Engineer: The target is a bacterial DUF3015 domain-containing protein: MITLLVPLAAFATTDHDSPNPSFGTQLSGCSAFFNLLSQSKSEFSEGMKGFAFAATNYSIVAFADASKAEVAAGKSMLSLADEFPNLMHDKAAFEKKFLTCVATLKTAELELRPRMDSTTKELVPEIFGEK

The starting design is a 66-residue minibinder: MIYELFGDIDPDLFQAFRDLKRRRDRADDDDADEVDRLAFRKFRKEQNNPSFDRHAARAARYFLGF

The predicted pose of the binder on its target:
């Protein structure tokens, strides 16, 4: 009796296995943004592919559904096409979106990476670490 | 300064996405999700490159000031 209650309470106190569609949507939007930046001729374009790949995989964890994560990212890509001309005329907004997405990805690495299975962890490297 | 690093993005990317958005706006509810998946997959093809981890780590150090 006590053993059954203690393990259930200990495991049930974590929310890291529950879907978080809001966080998933945020990560899908950041993946779309990083994908767009990866099309630049910047020396960081390959790094942006890495950020996008990580954001996509964390969005899958957050949605608990790969199909929902892909749909959300695609929708975000289409919305970004409408937004991007404004971003190109507003340097402060562009840089705010970039830094917000980097912070979002760092939070995802901290909070969602422990929920990944070992196969996915081998594919999605730890970018920021615990520092 | 971040803006200047990425300011050469090809404007023709937006034409392809505007075309997909028109298709999405005309789509039935069932087809809209498929258009969204198509839009994502259009830019996904290089994400499975293992060298991304080294490039991502270098980018993180640069933008976060390590």
């Amino acid at each position: 009796m006590i053993t059954l209650l203690v393990p259930l309470a200990a495991f049930a106190t974590t929310d890291h296995d529950s879907p978080n569609p809001s966080f998933g949507t945020q990560l899908s939007g950041c993946s779309a943004f990083f994908n767009l930046l990866s099309q630049s001729k910047s020396e960081f374009s390959e790094g942006m592919k890495g950020f996008a790949f990580a954001a996509t995989n964390y969005s899958i964890v957050a949605f608990a559904d790969a199909s929902k994560a892909e749909v959300a990212a695609g929708k975000s890509m289409l919305s970004l096409a409408d937004e991007f001309p404004n971003l190109m005329h507003d340097k402060a907004a562009f840089e705010k979106k970039f830094l917000t997405c980097v912070a979002t990805l760092k939070t995802a690495e901290l909070e969602l990476r422990p929920r990944m299975d070992s196969t996915t962890k081998e594919l999605v490297p730890e970018i920021f670490g615990e520092k | 300064m971040i803006y200047e690093l990425f300011g050469d993005i090809d404007p023709d990317l937006f034409q392809a996405f505007r075309d997909l958005k028109r298709r999405r706006d005309r789509a039935d509810d069932d087809d809209a999700d498929e258009v969204d998946r198509l839009a994502f997959r259009k830019f996904r093809k290089e994400q499975n490159n293992p060298s991304f981890d080294r490039h991502a780590a270098r980018a993180a150090r640069y933008f976060l000031g390590f």

How does it sit?

Analyst: The structures and outcomes here are all computed, not measured. The binder lays four helices across a mostly helical surface. Helix 1 and the following loop cover target L37, F44, F84, M88 and F94. Helices 2 and 3 meet the target around M77 and L78, while helix 4 rests on target F51, I127 and F128. Binder E4, K21 and R58 form salt bridges with target K91, D82 and E43.

Engineer: What do L20P and A39F do?

Analyst: The modelled interface deteriorates, and the mutant has no reliable pose. Binder L20 only grazed target L78, while A39 sat against target G74 and L78. Proline may disrupt helix 2, and phenylalanine may crowd a space suited to alanine; either could be responsible.

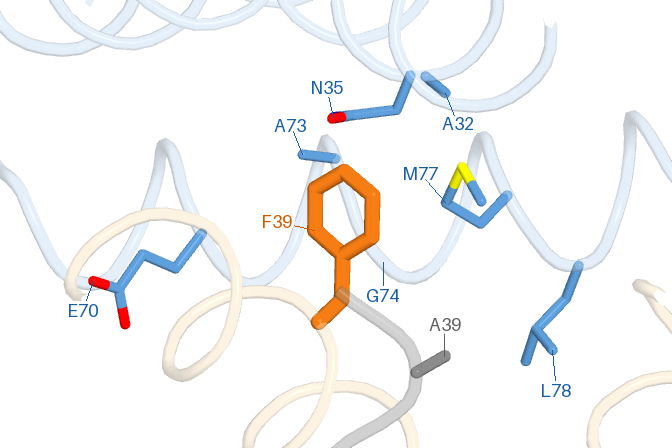
A39F overlaid on the earlier pose near target G74 and L78, with the old side chain gray, the new orange and target residues blue. The close-ups each come from a single predicted structure, whose polar contacts are dashed; some don't hold up in repeat predictions, and the text doesn't count them.

Engineer: And K21N with R24L, in helix 2?

Analyst: Again the modelled interface deteriorates, with placement uncertain. Binder R24 lay unfavorably near target K75 but also packed against L78. Neutral asparagine cannot reproduce K21's salt bridge to target D82, which may outweigh any relief from repulsion.

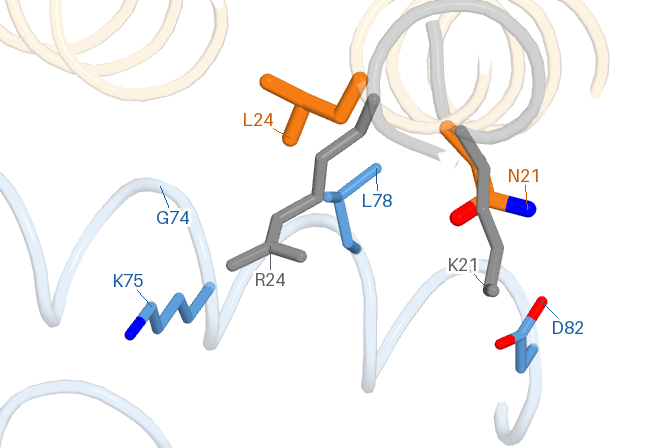
K21N and R24L near target K75, L78 and D82.

Engineer: What about F43M and E46Q, in helix 3?

Analyst: The modelled interface improves greatly, making this the best design so far. Binder F43 touched target N35 and M77; methionine keeps M77 and reaches A32 and A73. Binder E46 scarcely met the target, whereas glutamine hydrogen-bonds to target N35 and rests against Q39. A flexible hydrophobic chain and a neutral amide seem to fit here, though their contributions cannot be separated.

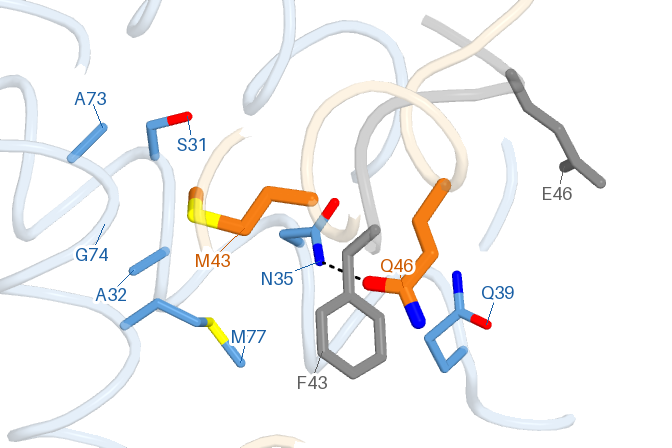
F43M and E46Q among target A32, N35, Q39, A73 and M77.

Engineer: On that background, what does G7S do?

Analyst: It improves the modelled interface and is carried forward. Both glycine and serine merely brush target M88, although binder L13 gains contact with target L36. Serine might restrain the loop, but its own contacts don't explain the gain.

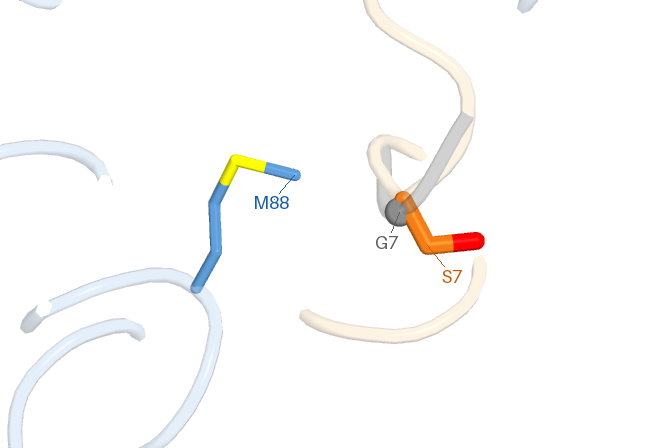
G7S beside target M88.

Engineer: Next, F52A and H55G in helix 4?

Analyst: The modelled interface holds about steady, so neither is kept. Binder F52 spread over target G50, F53, V124, P125 and I127; alanine touches only target K49. Glycine gives up the histidine's packing on target E46. Meanwhile binder D53 and A56 gain contacts, perhaps compensating.

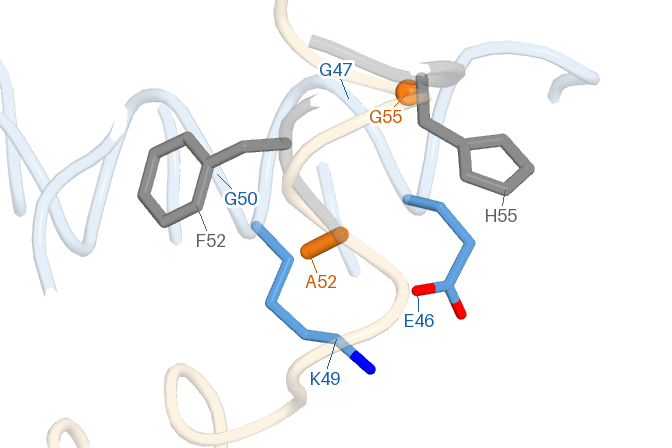
F52A and H55G near target E46, G47, K49 and G50, with the old binder overlaid on the new pose.

Engineer: How do D8P and I9P fare in the first loop?

Analyst: With these mutations the modelled interface deteriorates. Position 8 loses contact with target K41. Binder I9 lay against target L37, S40 and F84; proline retains F84 and picks up Q39 but leaves the other two. Consecutive prolines probably constrain the loop into a poorer fit.

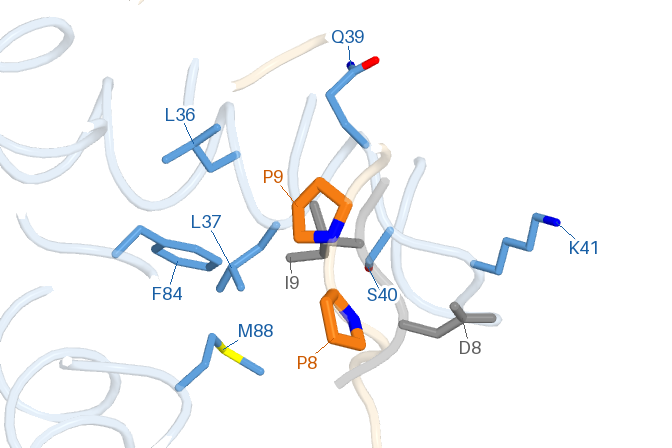
D8P and I9P near target L37, S40, K41 and F84.

Engineer: And Y62Q alone?

Analyst: The modelled interface deteriorates. Binder Y62 packed against target F44, while glutamine finds no lasting partner. Binder L5 and F6, which also meet F44, lose contacts with target S42 and F98. The aromatic ring may help support this shared patch.

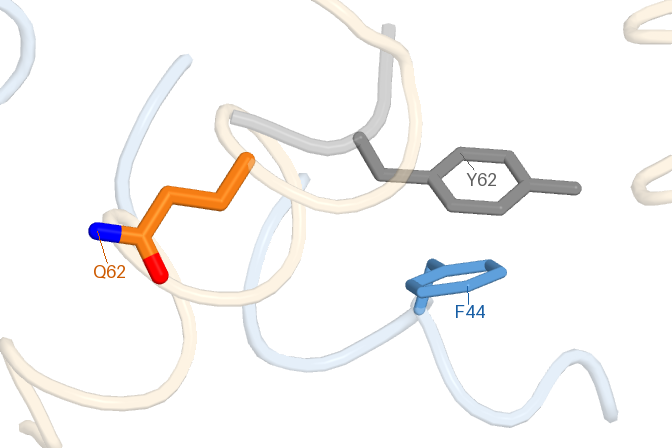
Y62Q beside target F44.

Engineer: What happens with M43T, Q46W and A57F?

Analyst: Together they make the modelled interface deteriorate. Threonine keeps target M77 but falls short of A32 and A73. Tryptophan adds packing yet loses the hydrogen bond to target N35, and phenylalanine makes fuller contact with target I127 than alanine did. The added bulk apparently fails to repay the losses.

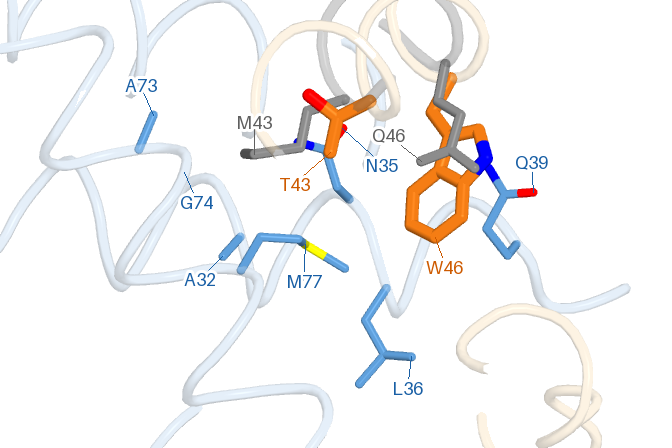
M43T and Q46W near target A32, N35, Q39, A73 and M77.

Engineer: Then I9R, A57Y and Y62M?

Analyst: The modelled interface deteriorates sharply. Arginine leaves target L37 and F84, lying against S40 and M88, and methionine loses target F44. Tyrosine at 57 gains packing and a hydrogen bond to the backbone of target G50. A charge in a hydrophobic site and the missing ring at 62 are both plausible causes.

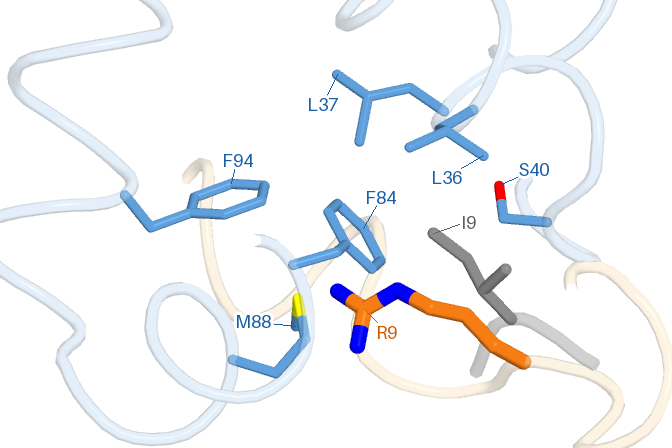
I9R near target L37, S40, F84 and M88.

Engineer: What about I9P paired with D53R?

Analyst: This mutant's modelled interface deteriorates too. Binder D53 had no stable contact, and arginine reaches target P125 and the backbone of E122. Proline, however, again loses target L37 and S40. Every replacement of I9 has lost L37, suggesting that isoleucine's reach matters, though none came alone.

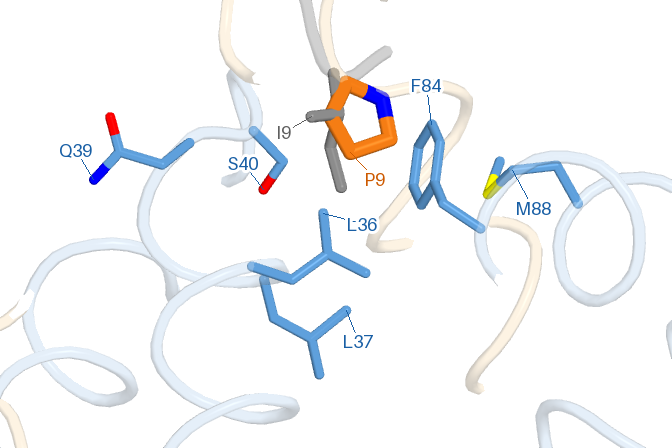
I9P near target L37, S40, F84 and M88.

Engineer: How does Q47Y do, in helix 3?

Analyst: It causes the modelled interface to deteriorate. Binder Q47 hydrogen-bonded to target S31, N35 and T56. Tyrosine preserves packing on target A52 and F53, but bonds only to T56. An amide, able to donate and accept through separate atoms, seems better matched to this polar cluster.

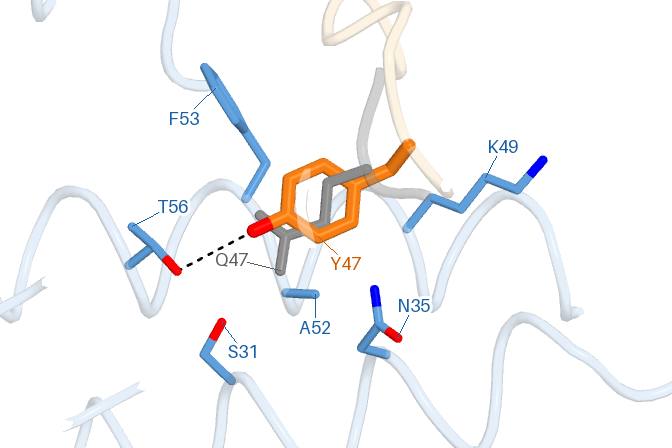
Q47Y among target S31, N35, A52, F53 and T56.

Engineer: And F52A together with A57R?

Analyst: The modelled interface improves, and this becomes the best design so far. Alanine again surrenders the broad packing of binder F52, while arginine lies against target I127 and hydrogen-bonds to the backbone of E126. Since F52A appeared in a neutral mutant earlier, arginine is the likelier contributor, but neither is isolated.

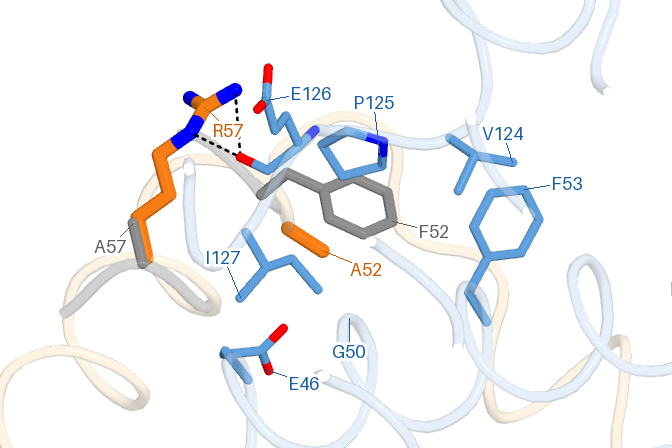
F52A and A57R near target G50, F53, P125, E126 and I127.

Engineer: What follows from R44M?

Analyst: The modelled interface deteriorates. Binder R44 only skimmed target F53 and T56. Methionine does pack against F53, but binder Q47 loses its hydrogen bond to T56. Disturbing that polar network may cost more than the hydrophobic contact earns.

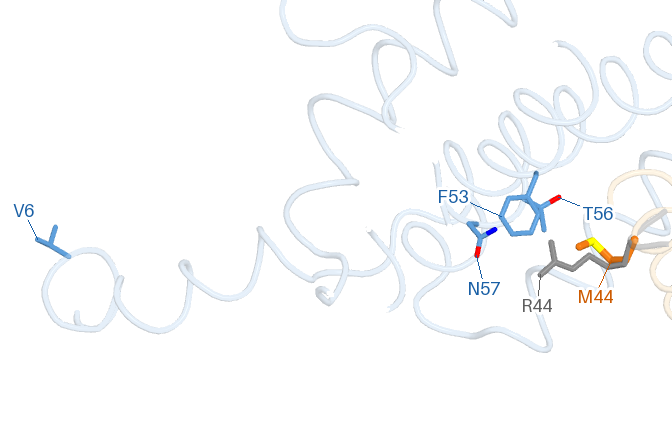
R44M near target F53 and T56.

Engineer: And S51G with Y62Q?

Analyst: Here the modelled interface deteriorates. Neither serine nor glycine at 51 holds a target contact. Glutamine does touch target F44 this time, so contact alone appears insufficient to replace the tyrosine ring. Glycine could also loosen the start of helix 4.

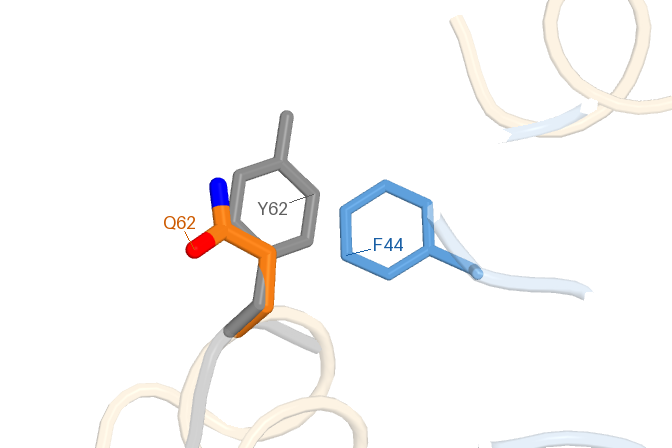
Y62Q next to target F44.

Engineer: What do R37M and R58A do?

Analyst: They make the modelled interface deteriorate. Binder R37 hydrogen-bonded to target S67 and lay against V71; methionine touches E70 instead. Alanine removes binder R58's salt bridge to target E43. Either lost polar interaction could account for the decline.

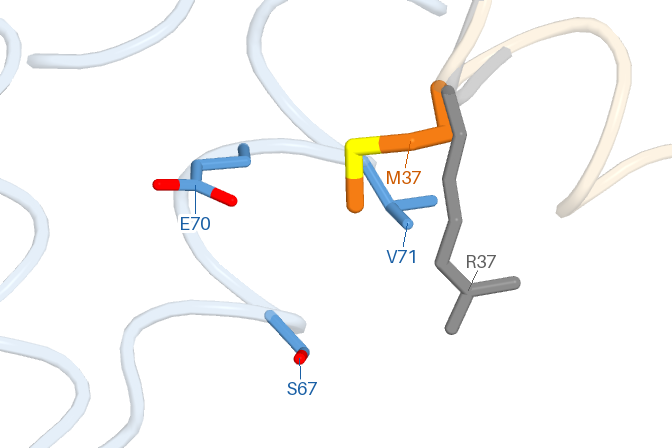
R37M near target S67, E70 and V71.

Engineer: How about F6Y and D36L?

Analyst: The modelled interface deteriorates substantially. Binder F6 nestled among target L37, S42, F44, M48 and F94; tyrosine keeps only F94 and shifts toward M88. Binder E4 also loses its salt bridge to target K91. Leucine at 36 trades target V71 for L78. A hydroxyl poorly accommodated in the hydrophobic pocket may displace helix 1, though D36L could contribute.

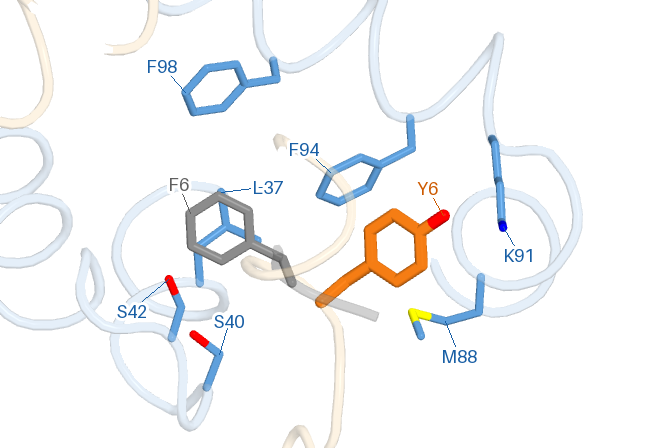
F6Y near target L37, S42, M88 and F94.

Engineer: And Y3V, R18L and H55G?

Analyst: The modelled interface improves, so all three join the best design so far. Valine retains packing on target M88, K91 and F94 without the hydrogen bonds binder Y3 made. Leucine keeps contact with target A81 but loses arginine's bond to its backbone, and glycine leaves target E46 almost untouched. Elsewhere, binder D10 gains a backbone hydrogen bond with target Q39, and E4 no longer sits near the like charge of target E95. Those adjustments may explain the gain, which no single mutation can claim.

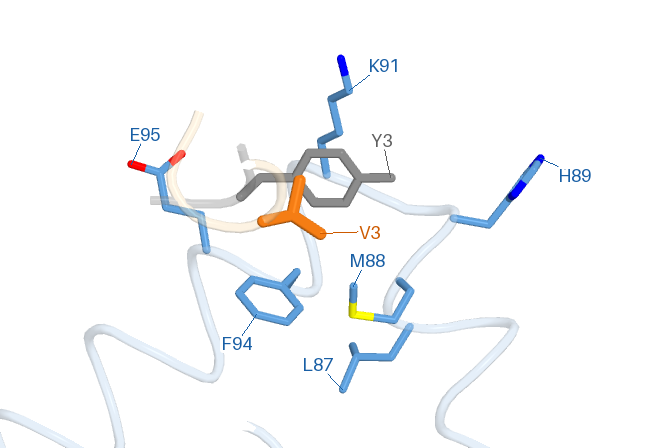
Y3V near target M88, K91, F94 and E95.

Engineer: What of I2R, A52E and R57H?

Analyst: The modelled interface deteriorates. Binder I2 packed against target F94, E95, F98 and L99, a patch arginine hardly engages. Glutamate loses alanine's contact with target K49, while histidine keeps target I127 and bonds to the backbone of E126. Lost hydrophobic packing at position 2 seems the likeliest cause.

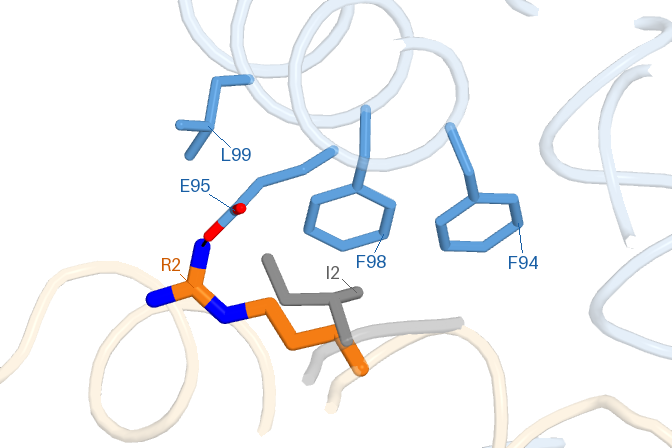
I2R near target F94, E95, F98 and L99.

Engineer: Which design is best overall?

Analyst: The one carrying Y3V, G7S, R18L, F43M, E46Q, F52A, H55G and A57R. Its modelled interface is greatly improved over the start and is predicted with confidence: MIVELFSDIDPDLFQAFLDLKRRRDRADDDDADEVDRLAFRKMRKQQNNPSADRGARRAARYFLGF

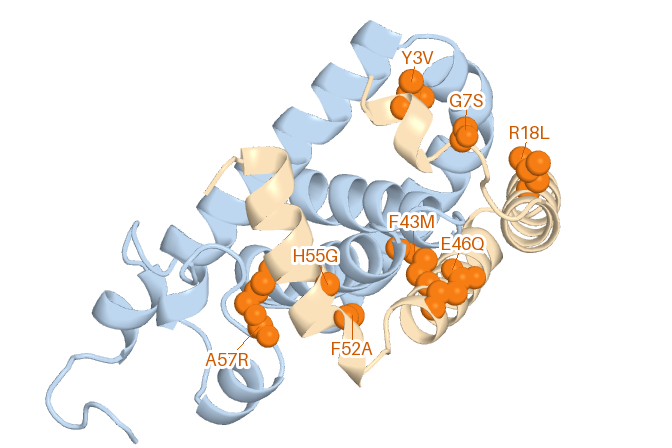
The final complex, with the target pale blue, the binder pale orange and side chains changed from the start as orange spheres.

Engineer: So what does this target want from a binder?

Analyst: The predictions favor hydrophobic side chains over the target's L37, F44, F84, F94 and F98: isoleucine at binder positions 2 and 9, phenylalanine at 6 and tyrosine at 62. Valine suffices at 3, and serine does better than glycine at 7. In helix 3, they favor flexible methionine at 43 against target A32, A73 and M77, with glutamines at 46 and 47 bonding around target N35. They also favor keeping binder K21 and R58 opposite target D82 and E43, retaining R37 and R44, and placing arginine at 57 beside target I127.

The things to avoid appear to be charges or hydroxyls in the hydrophobic sites around positions 2, 6 and 9, prolines in the first loop or helix 2, bulk at 39, and trading the glutamines' hydrogen bonds for larger rings. Most of these preferences come from combined mutations, so the evidence is most direct at positions 7, 44, 47 and 62.